A binder for this site has to cover exposed nonpolar side chains while also satisfying the charges and backbone groups between them, since displacing water from a polar group is costly unless a new partner takes over. The target is a type II toxin-antitoxin system HicB family antitoxin from Candidatus Mucispirillum faecigallinarum, and the binder is a 68-residue, three-helix miniprotein. All structures and binding effects here are computed, not measured.

Target: MNKMNKLYSYPAIFYKEDDGKYSVIFPDLNGTATYGIDLNDSIRMAIDCLAGVLHGINIDGEQIPEPTELNKITEDIIIDMLDDPHYDKSRVFINIISVNVAEYAEKHFNKSVKKMVTIPRWMADMAESKKLKLSKILQDALKEKLQTT

Starting binder: SAERRRILREIDEIIEELFDIAMQDISLTPEQIDEIADLIEELAEILREHGAPPSVPERALEQVRRRR

This is the structural model for those sequences.
């Protein structure tokens, strides 16, 4: 029996950006974030993000984090998540994101196709290899390519 | 130039992929998170220097290190 075949509901902090995009942050998922190009897109992305994270936690056999009740999302939590003690209250709202994780995963995660074809091989190799500080070498190589093109 | 803009779009797509990895792969270690964050920051700086800021909002990108 799939324990995830039920509705999971978590609060998400939405921030309306200057360009009309929305940043979405889940305080109960270790600051997991996503974004959308407009309000409707951000809600779709939030649902996908929530389902993906909970699906992954369940597969790994880890404990599903408890959601914070909506009335317990205090201004202190918002300040912490936005790292901005003077955030513009007019740009922020909190909404509950809900999804049946098992149903969502069945329909969406087995069909996922990454568009990795545009990533240069050398960058893909670095993303999979040792995580030492090679950022300077990468930055210099990219600047050289941009200068010669 | 079209070639310059294509390279900038490729960099932006790489940032988005790295961001998705950082958010979706719950098994990453704090050290792996830091290295992904460092790479995103350097790539994003390249985009900003060329007037093409990342498609991922800054507030969302800032959450990558919180995943530590």
């Amino acid at each position: 029996m799939n324990k995830m075949n039920k509705l999971y509901s978590y609060p998400a902090i939405f921030y309306k950006e200057d360009d009309g995009k929305y940043s979405v942050i889940f305080p109960d998922l270790n600051g997991t974030a996503t974004y959308g190009i407009d309000l409707n897109d951000s809600i779709r992305m939030a649902i996908d993000c929530l389902a993906g994270v909970l699906h992954g936690i369940n597969i790994d056999g880890e404990q599903i984090p408890e959601p914070t009740e909506l009335n317990k999302i205090t201004e202190d939590i918002i300040i912490d998540m936005l790292d901005d003690p003077h955030y513009d209250k007019s740009r922020v709202f909190i909404n509950i994101i809900s999804v049946n994780v098992a149903e969502y995963a069945e329909k969406h995660f087995n069909k996922s196709v990454k568009k990795m074809v545009t990533i240069p091989r050398w960058m893909a190799d670095m993303a999979e290899s040792k995580k030492l500080k090679l950022s300077k070498i990468l930055q210099d190589a990219l600047k050289e390519k941009l200068q010669t093109t | 130039s079209a070639e310059r803009r294509r390279i900038l779009r490729e960099i932006d797509e790489i940032i988005e992929e790295l961001f998705d990895i950082a958010m979706q792969d719950i098994s990453l270690t704090p050290e792996q998170i830091d290295e992904i964050a460092d790479l995103i920051e350097e790539l994003a700086e390249i985009l900003r220097e060329h007037g093409a800021p990342p498609s991922v909002p800054e507030r969302a990108l800032e959450q990558v290190r919180r995943r530590r």

Mutations always belong to the binder. Each design is compared with the reference, the best design so far, which is initially the starting binder.

## Design 1

Helix 1 receives p.Ile14Glu and p.Asp20Glu. Ile14 grazes target Pro120 and Met123, while Asp20 has no steady partner. The pair is predicted to improve binding and becomes the reference. The pose shifts, Glu14 makes no lasting contact, and Glu20 lies near the like-charged target Asp48, so the contacts do not explain the gain.

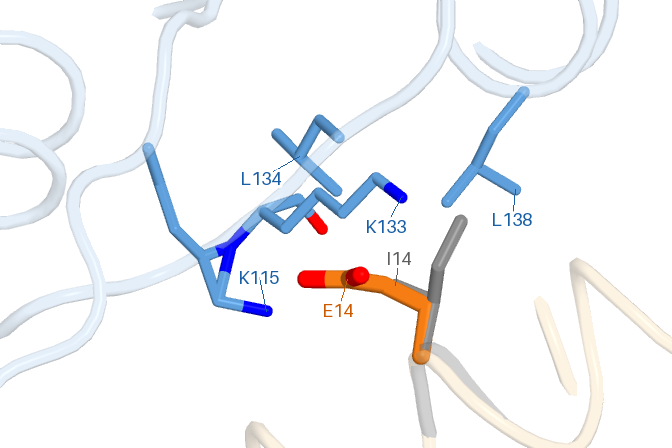
Old (gray) and new (orange) side chains of p.Ile14Glu, overlaid in the new pose, with target Lys115, Lys133, Leu134 and Leu138 (blue). In every panel, a dashed line is a polar contact in that particular model; some don't hold up in repeat predictions, and the text doesn't count them.

## Design 2

In helix 3, p.Arg67Val replaces an arginine that hydrogen-bonds to target Thr32 and the Leu29 backbone. The modelled interaction gets much weaker, and no reliable pose emerges. Valine's short, nonpolar side chain cannot supply those bonds, a likely cause.

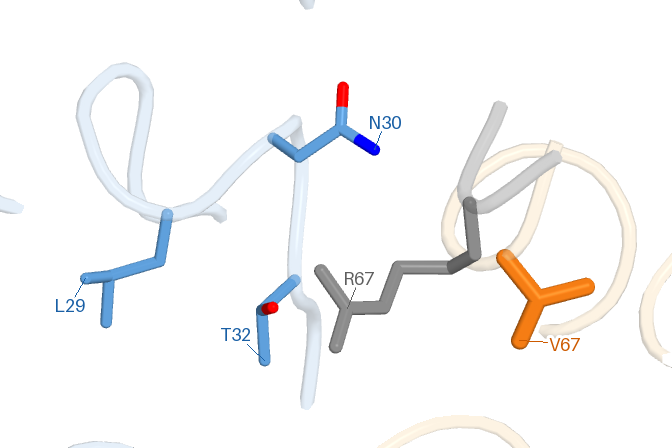
p.Arg67Val superimposed on the earlier pose, with target Leu29, Asn30 and Thr32.

## Design 3

This design combines p.Leu43Thr in helix 2 with p.Arg66Leu in helix 3. Leu43 has no steady contact, whereas Arg66 salt-bridges target Asp80 and touches Asn30, Gly31 and Met81. Together they are expected to hurt badly. In a shifted pose, Leu66 only brushes target Asp83. Losing the arginine's network is plausibly responsible, though Thr43 may contribute.

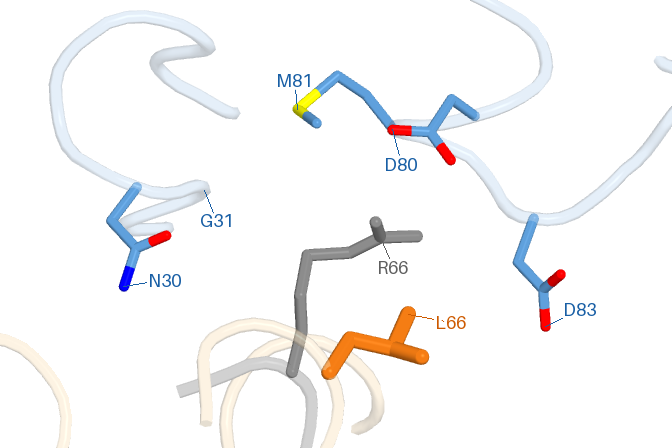
p.Arg66Leu with target Asn30, Gly31, Asp80, Met81 and Asp83.

## Design 4

The mutation p.Glu62Arg reverses a helix 3 charge that lightly touches target Leu82. The modelled interaction gets stronger, making this the reference. Arg62 hydrogen-bonds to that leucine's backbone, and the pose adjusts, adding packing elsewhere. A positive charge probably also suits the nearby target Asp83.

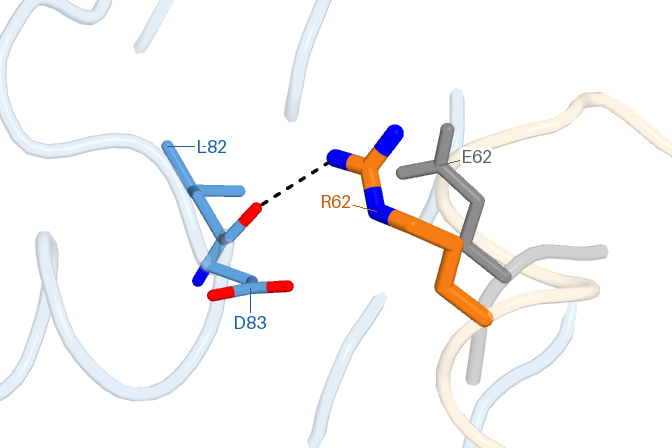
p.Glu62Arg beside target Leu82 and Asp83.

## Design 5

Early in helix 1, p.Glu3Gln neutralizes a residue resting on target Thr149. Predicted binding is essentially unchanged, so the reference stays. Gln3 skims target Lys145 and Thr149, suggesting that this charge matters little.

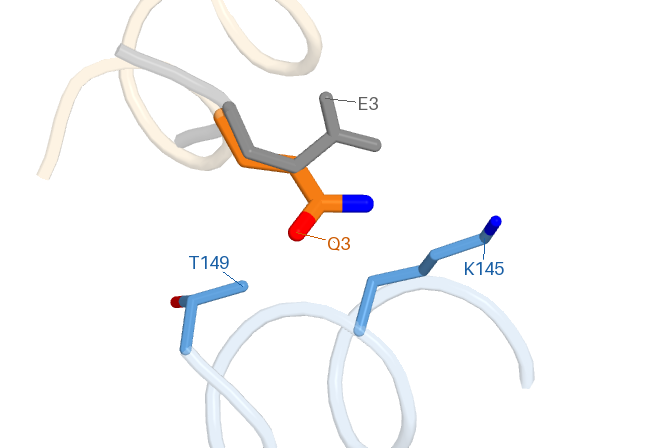
p.Glu3Gln with target Lys145 and Thr149.

## Design 6

With p.Leu18Lys, a helix 1 leucine lying against target Met123 becomes charged. This is predicted to impair binding severely, and the binder cannot be placed with confidence. Lysine may be costly in a nonpolar contact, or may disturb the binder's own fold.

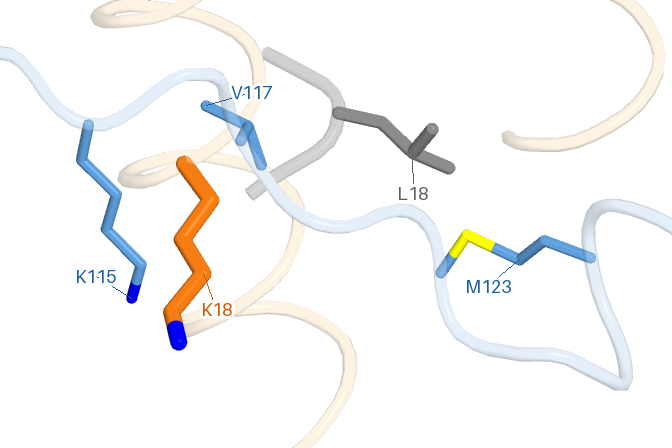
p.Leu18Lys laid onto the earlier pose, with target Lys115, Val117 and Met123.

## Design 7

Here p.Glu20Asp restores the original helix 1 residue, alongside p.Leu39Gln in helix 2. Neither outgoing residue holds a steady target contact. The pair is expected to help and is carried forward as the reference.

The pose shifts away from contacts with the target's C-terminus. Binder Asp20 now touches target Lys114, which also gains a salt bridge from binder Glu17 and a hydrogen bond to its backbone from binder Gln24. Gln39 has no steady partner. The new network may explain the gain, but neither mutation can be credited alone.

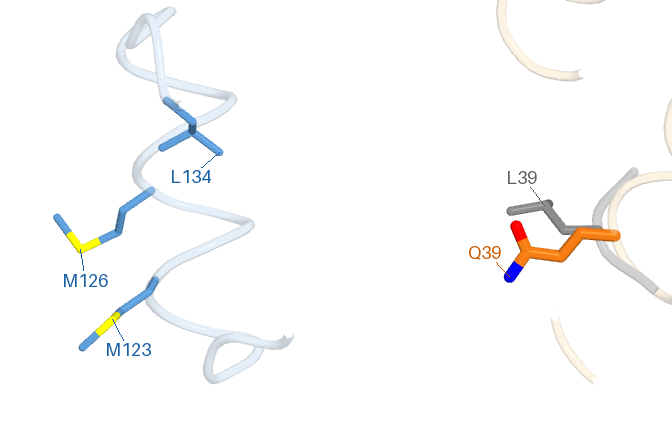
p.Leu39Gln with target Met123, Met126 and Leu134.

## Design 8

In helix 3, p.Ala60Gln enlarges a residue that just reaches target Ser23, Ala33 and Thr34. The modelled interaction gets weaker. Gln60 hydrogen-bonds to the backbones of target Val24 and Thr34, but contacts with target Lys21 and Lys114 are lost or rearranged. The extra bulk may unsettle the fit.

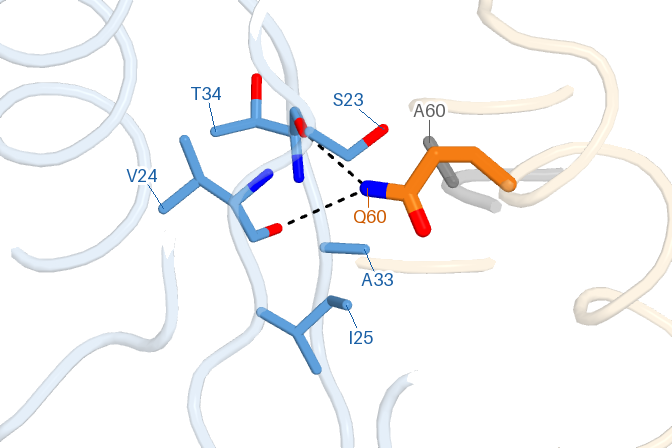
p.Ala60Gln among target Ser23, Val24, Ala33 and Thr34.

## Design 9

The helix 3 mutation p.Gln63Lys replaces a residue that lies on target Ile25 and Ala33 and hydrogen-bonds to the Met81 backbone. It is predicted to impair binding. Lys63 keeps all those contacts, so they offer no explanation; partly burying a charge may be the cost.

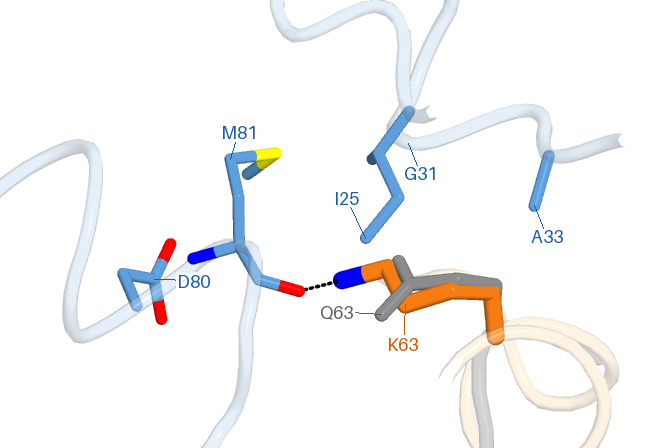
p.Gln63Lys with target Ile25, Gly31, Ala33 and Met81.

## Design 10

This design joins p.Val56Phe, at a loop residue touching target Tyr35, with p.Arg67Ile, at the arginine bonded to target Leu29, Asn30 and Thr32. The modelled interaction gets far weaker, with no trustworthy pose. As in design 2, losing Arg67 could suffice, leaving the effect of Phe56 unknown.

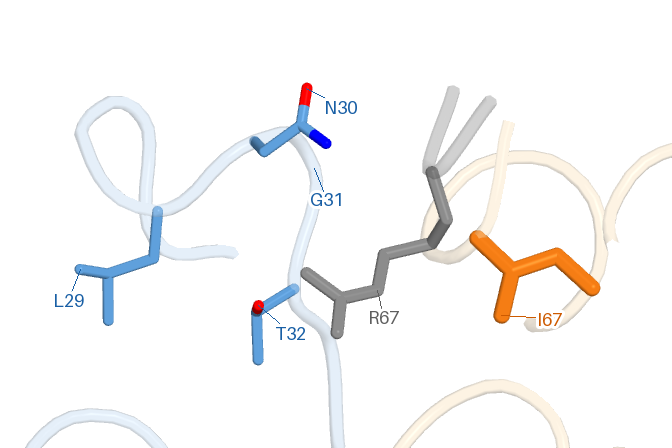
p.Arg67Ile overlaid on the earlier pose, with target Leu29 through Thr32.

## Design 11

Next come p.Asp25Asn in the first loop and p.Arg59Lys in helix 3. Asp25 salt-bridges target Lys115 and bonds to the Met116 backbone; Arg59 salt-bridges target Glu17 and hydrogen-bonds to Tyr15. The combination is expected to hurt greatly. Asn25 switches to the backbone of target Lys114, and Lys59 to target Asp84. Either lost salt bridge could matter, as could hydrogen bonds lost by binder Arg67.

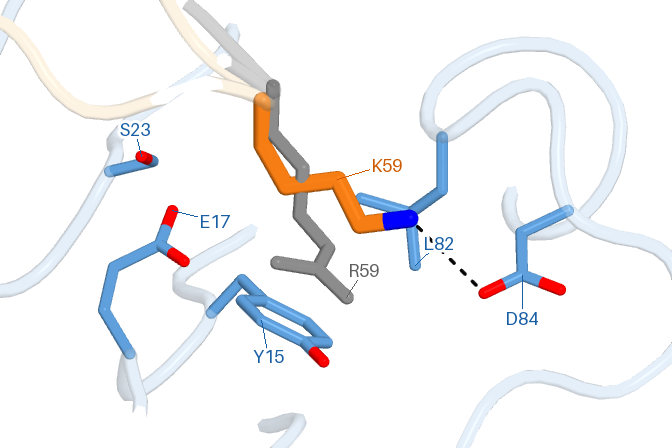
p.Arg59Lys with target Tyr15, Glu17 and Asp84.

## Design 12

Where helix 1 meets the loop, p.Gln24Arg accompanies p.Ile26Pro. Gln24 bonds to the backbone of target Lys114, and Ile26 covers target Gly56, Ile57 and Asp60. These mutations are predicted to impair binding. Arg24 pairs with target Asp48, Pro26 makes only glancing contact, and binder Glu17 loses its salt bridge. Disruption around target Lys114 may outweigh the new ion pair.

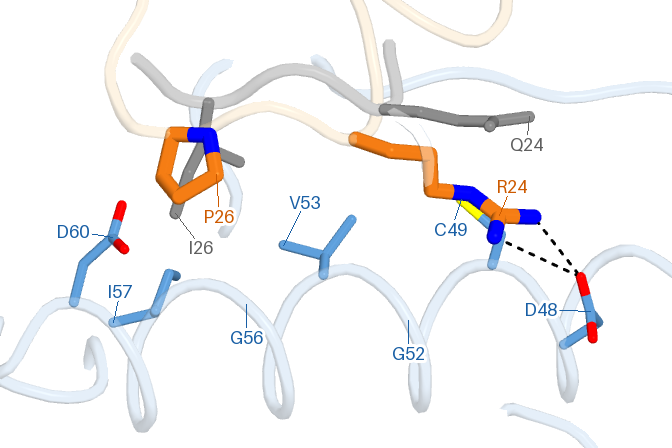
p.Gln24Arg and p.Ile26Pro with target Asp48, Gly56, Ile57 and Asp60.

## Design 13

On its own, p.Ile26Asn makes the residue covering target Gly56, Ile57 and Asp60 polar. The modelled interaction stays about the same, and the reference is retained. Asn26 only grazes that patch, suggesting that design 12 suffers more from Arg24 or proline's backbone constraint than from lost packing.

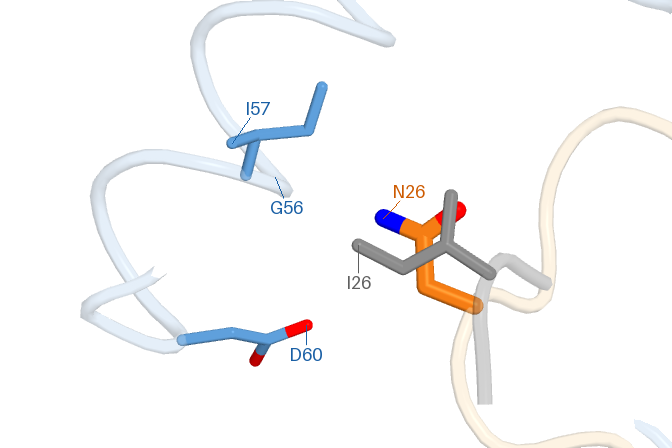
p.Ile26Asn beside target Gly56, Ile57 and Asp60.

## Design 14

In helix 1, p.Glu17Asp shortens the salt-bridge partner of target Lys114, while p.Pro54Ala replaces a loop proline brushing target Lys21. The pair is predicted to impair binding sharply, and the pose is uncertain. Shorter reach, a looser loop, or both could be responsible.

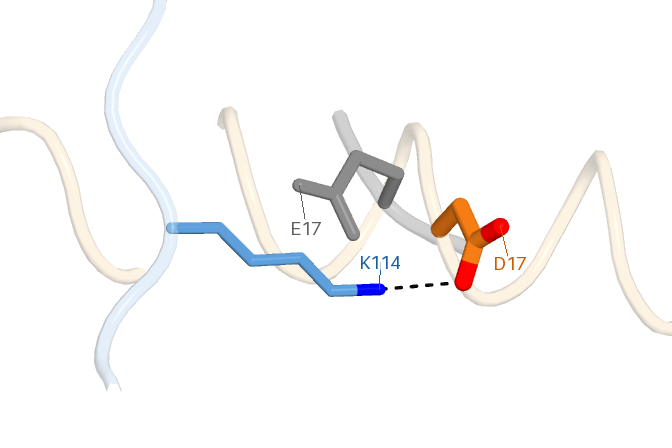
p.Glu17Asp with target Lys114.

## Design 15

The single mutation p.Arg66Ile removes the arginine that salt-bridges target Asp80, bonds to its backbone and touches Gly31 and Met81. The modelled interaction gets much weaker. Ile66 rests on target Asp83 instead. Together with design 3, this suggests that nonpolar bulk cannot replace the arginine's charge and hydrogen bonding.

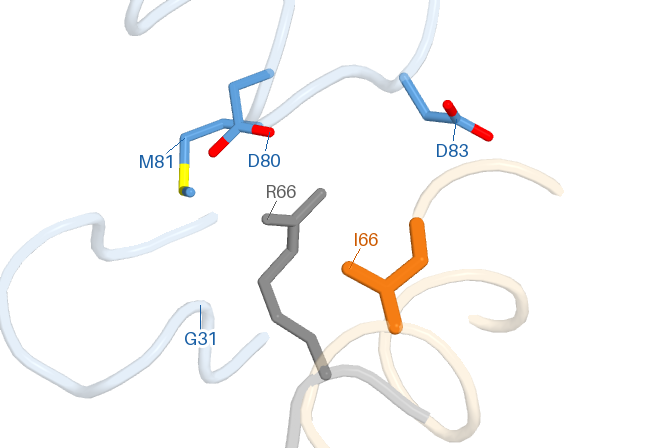
p.Arg66Ile with target Gly31, Asp80, Met81 and Asp83.

## Design 16

Helix 1 takes p.Phe19Met and helix 3 takes p.Ala60Ser. Phe19 sits against target Ala33 and Thr34, which Ala60 also grazes. This is expected to hurt considerably. Met19 keeps only target Ala33, while Ser60 hydrogen-bonds to target Ser23 and the Thr34 backbone. Lost aromatic packing may be the cause, or, echoing design 8, a polar residue at position 60.

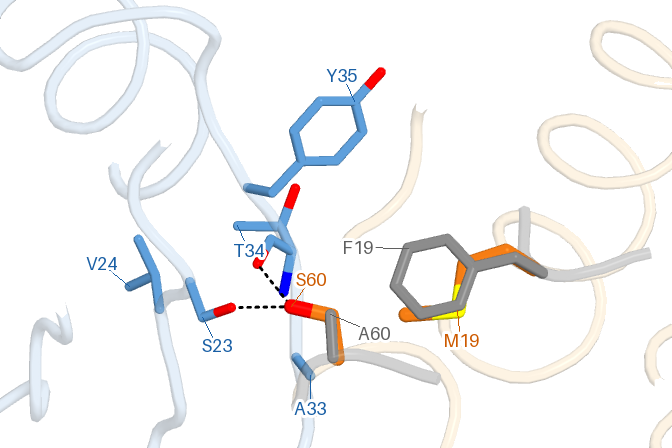
p.Phe19Met and p.Ala60Ser with target Ser23, Ala33, Thr34 and Tyr35.

## Design 17

Before helix 3, p.Pro57Tyr replaces a loop proline nestled against target Glu17, Lys21 and Tyr35. The modelled interaction gets far weaker. Tyr57 hydrogen-bonds to target Lys21 but loses the packing, and binder Glu16 loses its bond to target Tyr35. A compact, rigid residue probably fits this corner better.

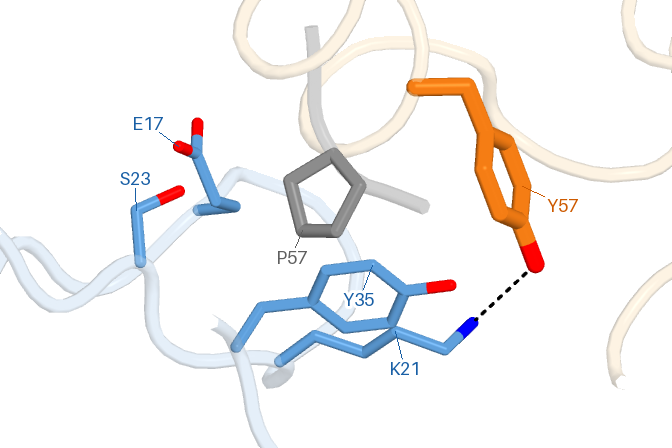
p.Pro57Tyr with target Glu17, Lys21, Ser23 and Tyr35.

## What the target wants

Design 7 is the overall best, predicted to bind far better than the start. It carries p.Ile14Glu, p.Leu39Gln and p.Glu62Arg, with position 20 back to aspartate.

Final binder: SAERRRILREIDEEIEELFDIAMQDISLTPEQIDEIADQIEELAEILREHGAPPSVPERALRQVRRRR

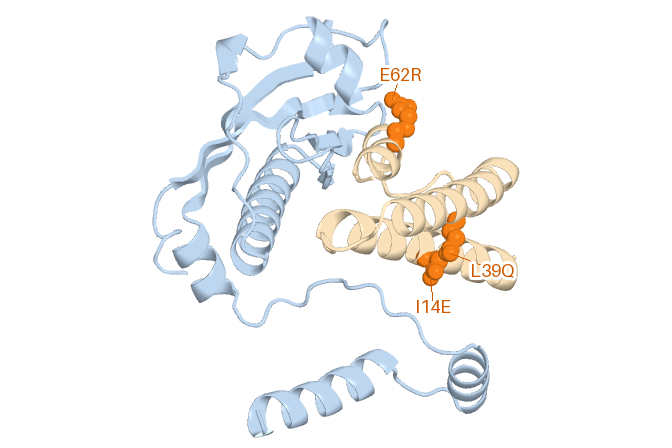
The final complex, with the target pale blue, the binder pale orange and side chains that differ from the start as orange spheres.

The predictions favor long hydrogen-bond donors along binder helix 3: Arg62 for the backbone of target Leu82, Arg66 for target Asp80, Arg67 for target Leu29 and Thr32, and neutral Gln63 for the backbone of target Met81. Single mutations also support nonpolar Leu18, compact Pro57 and small Ala60 on the binder.

Less certainly, because the evidence comes from paired mutations, they favor binder Phe19 over target Ala33 and Thr34, binder Arg59 against target Tyr15 and Glu17, and binder Glu17, Gln24 and Asp25 around target Lys114 and Lys115. Binder positions 3 and 26 tolerate the amides tried.

The predictions argue against nonpolar replacements for binder Arg66 or Arg67, lysine at position 18 or 63, and extra bulk at 57 or 60, even when that bulk brings a new hydrogen bond.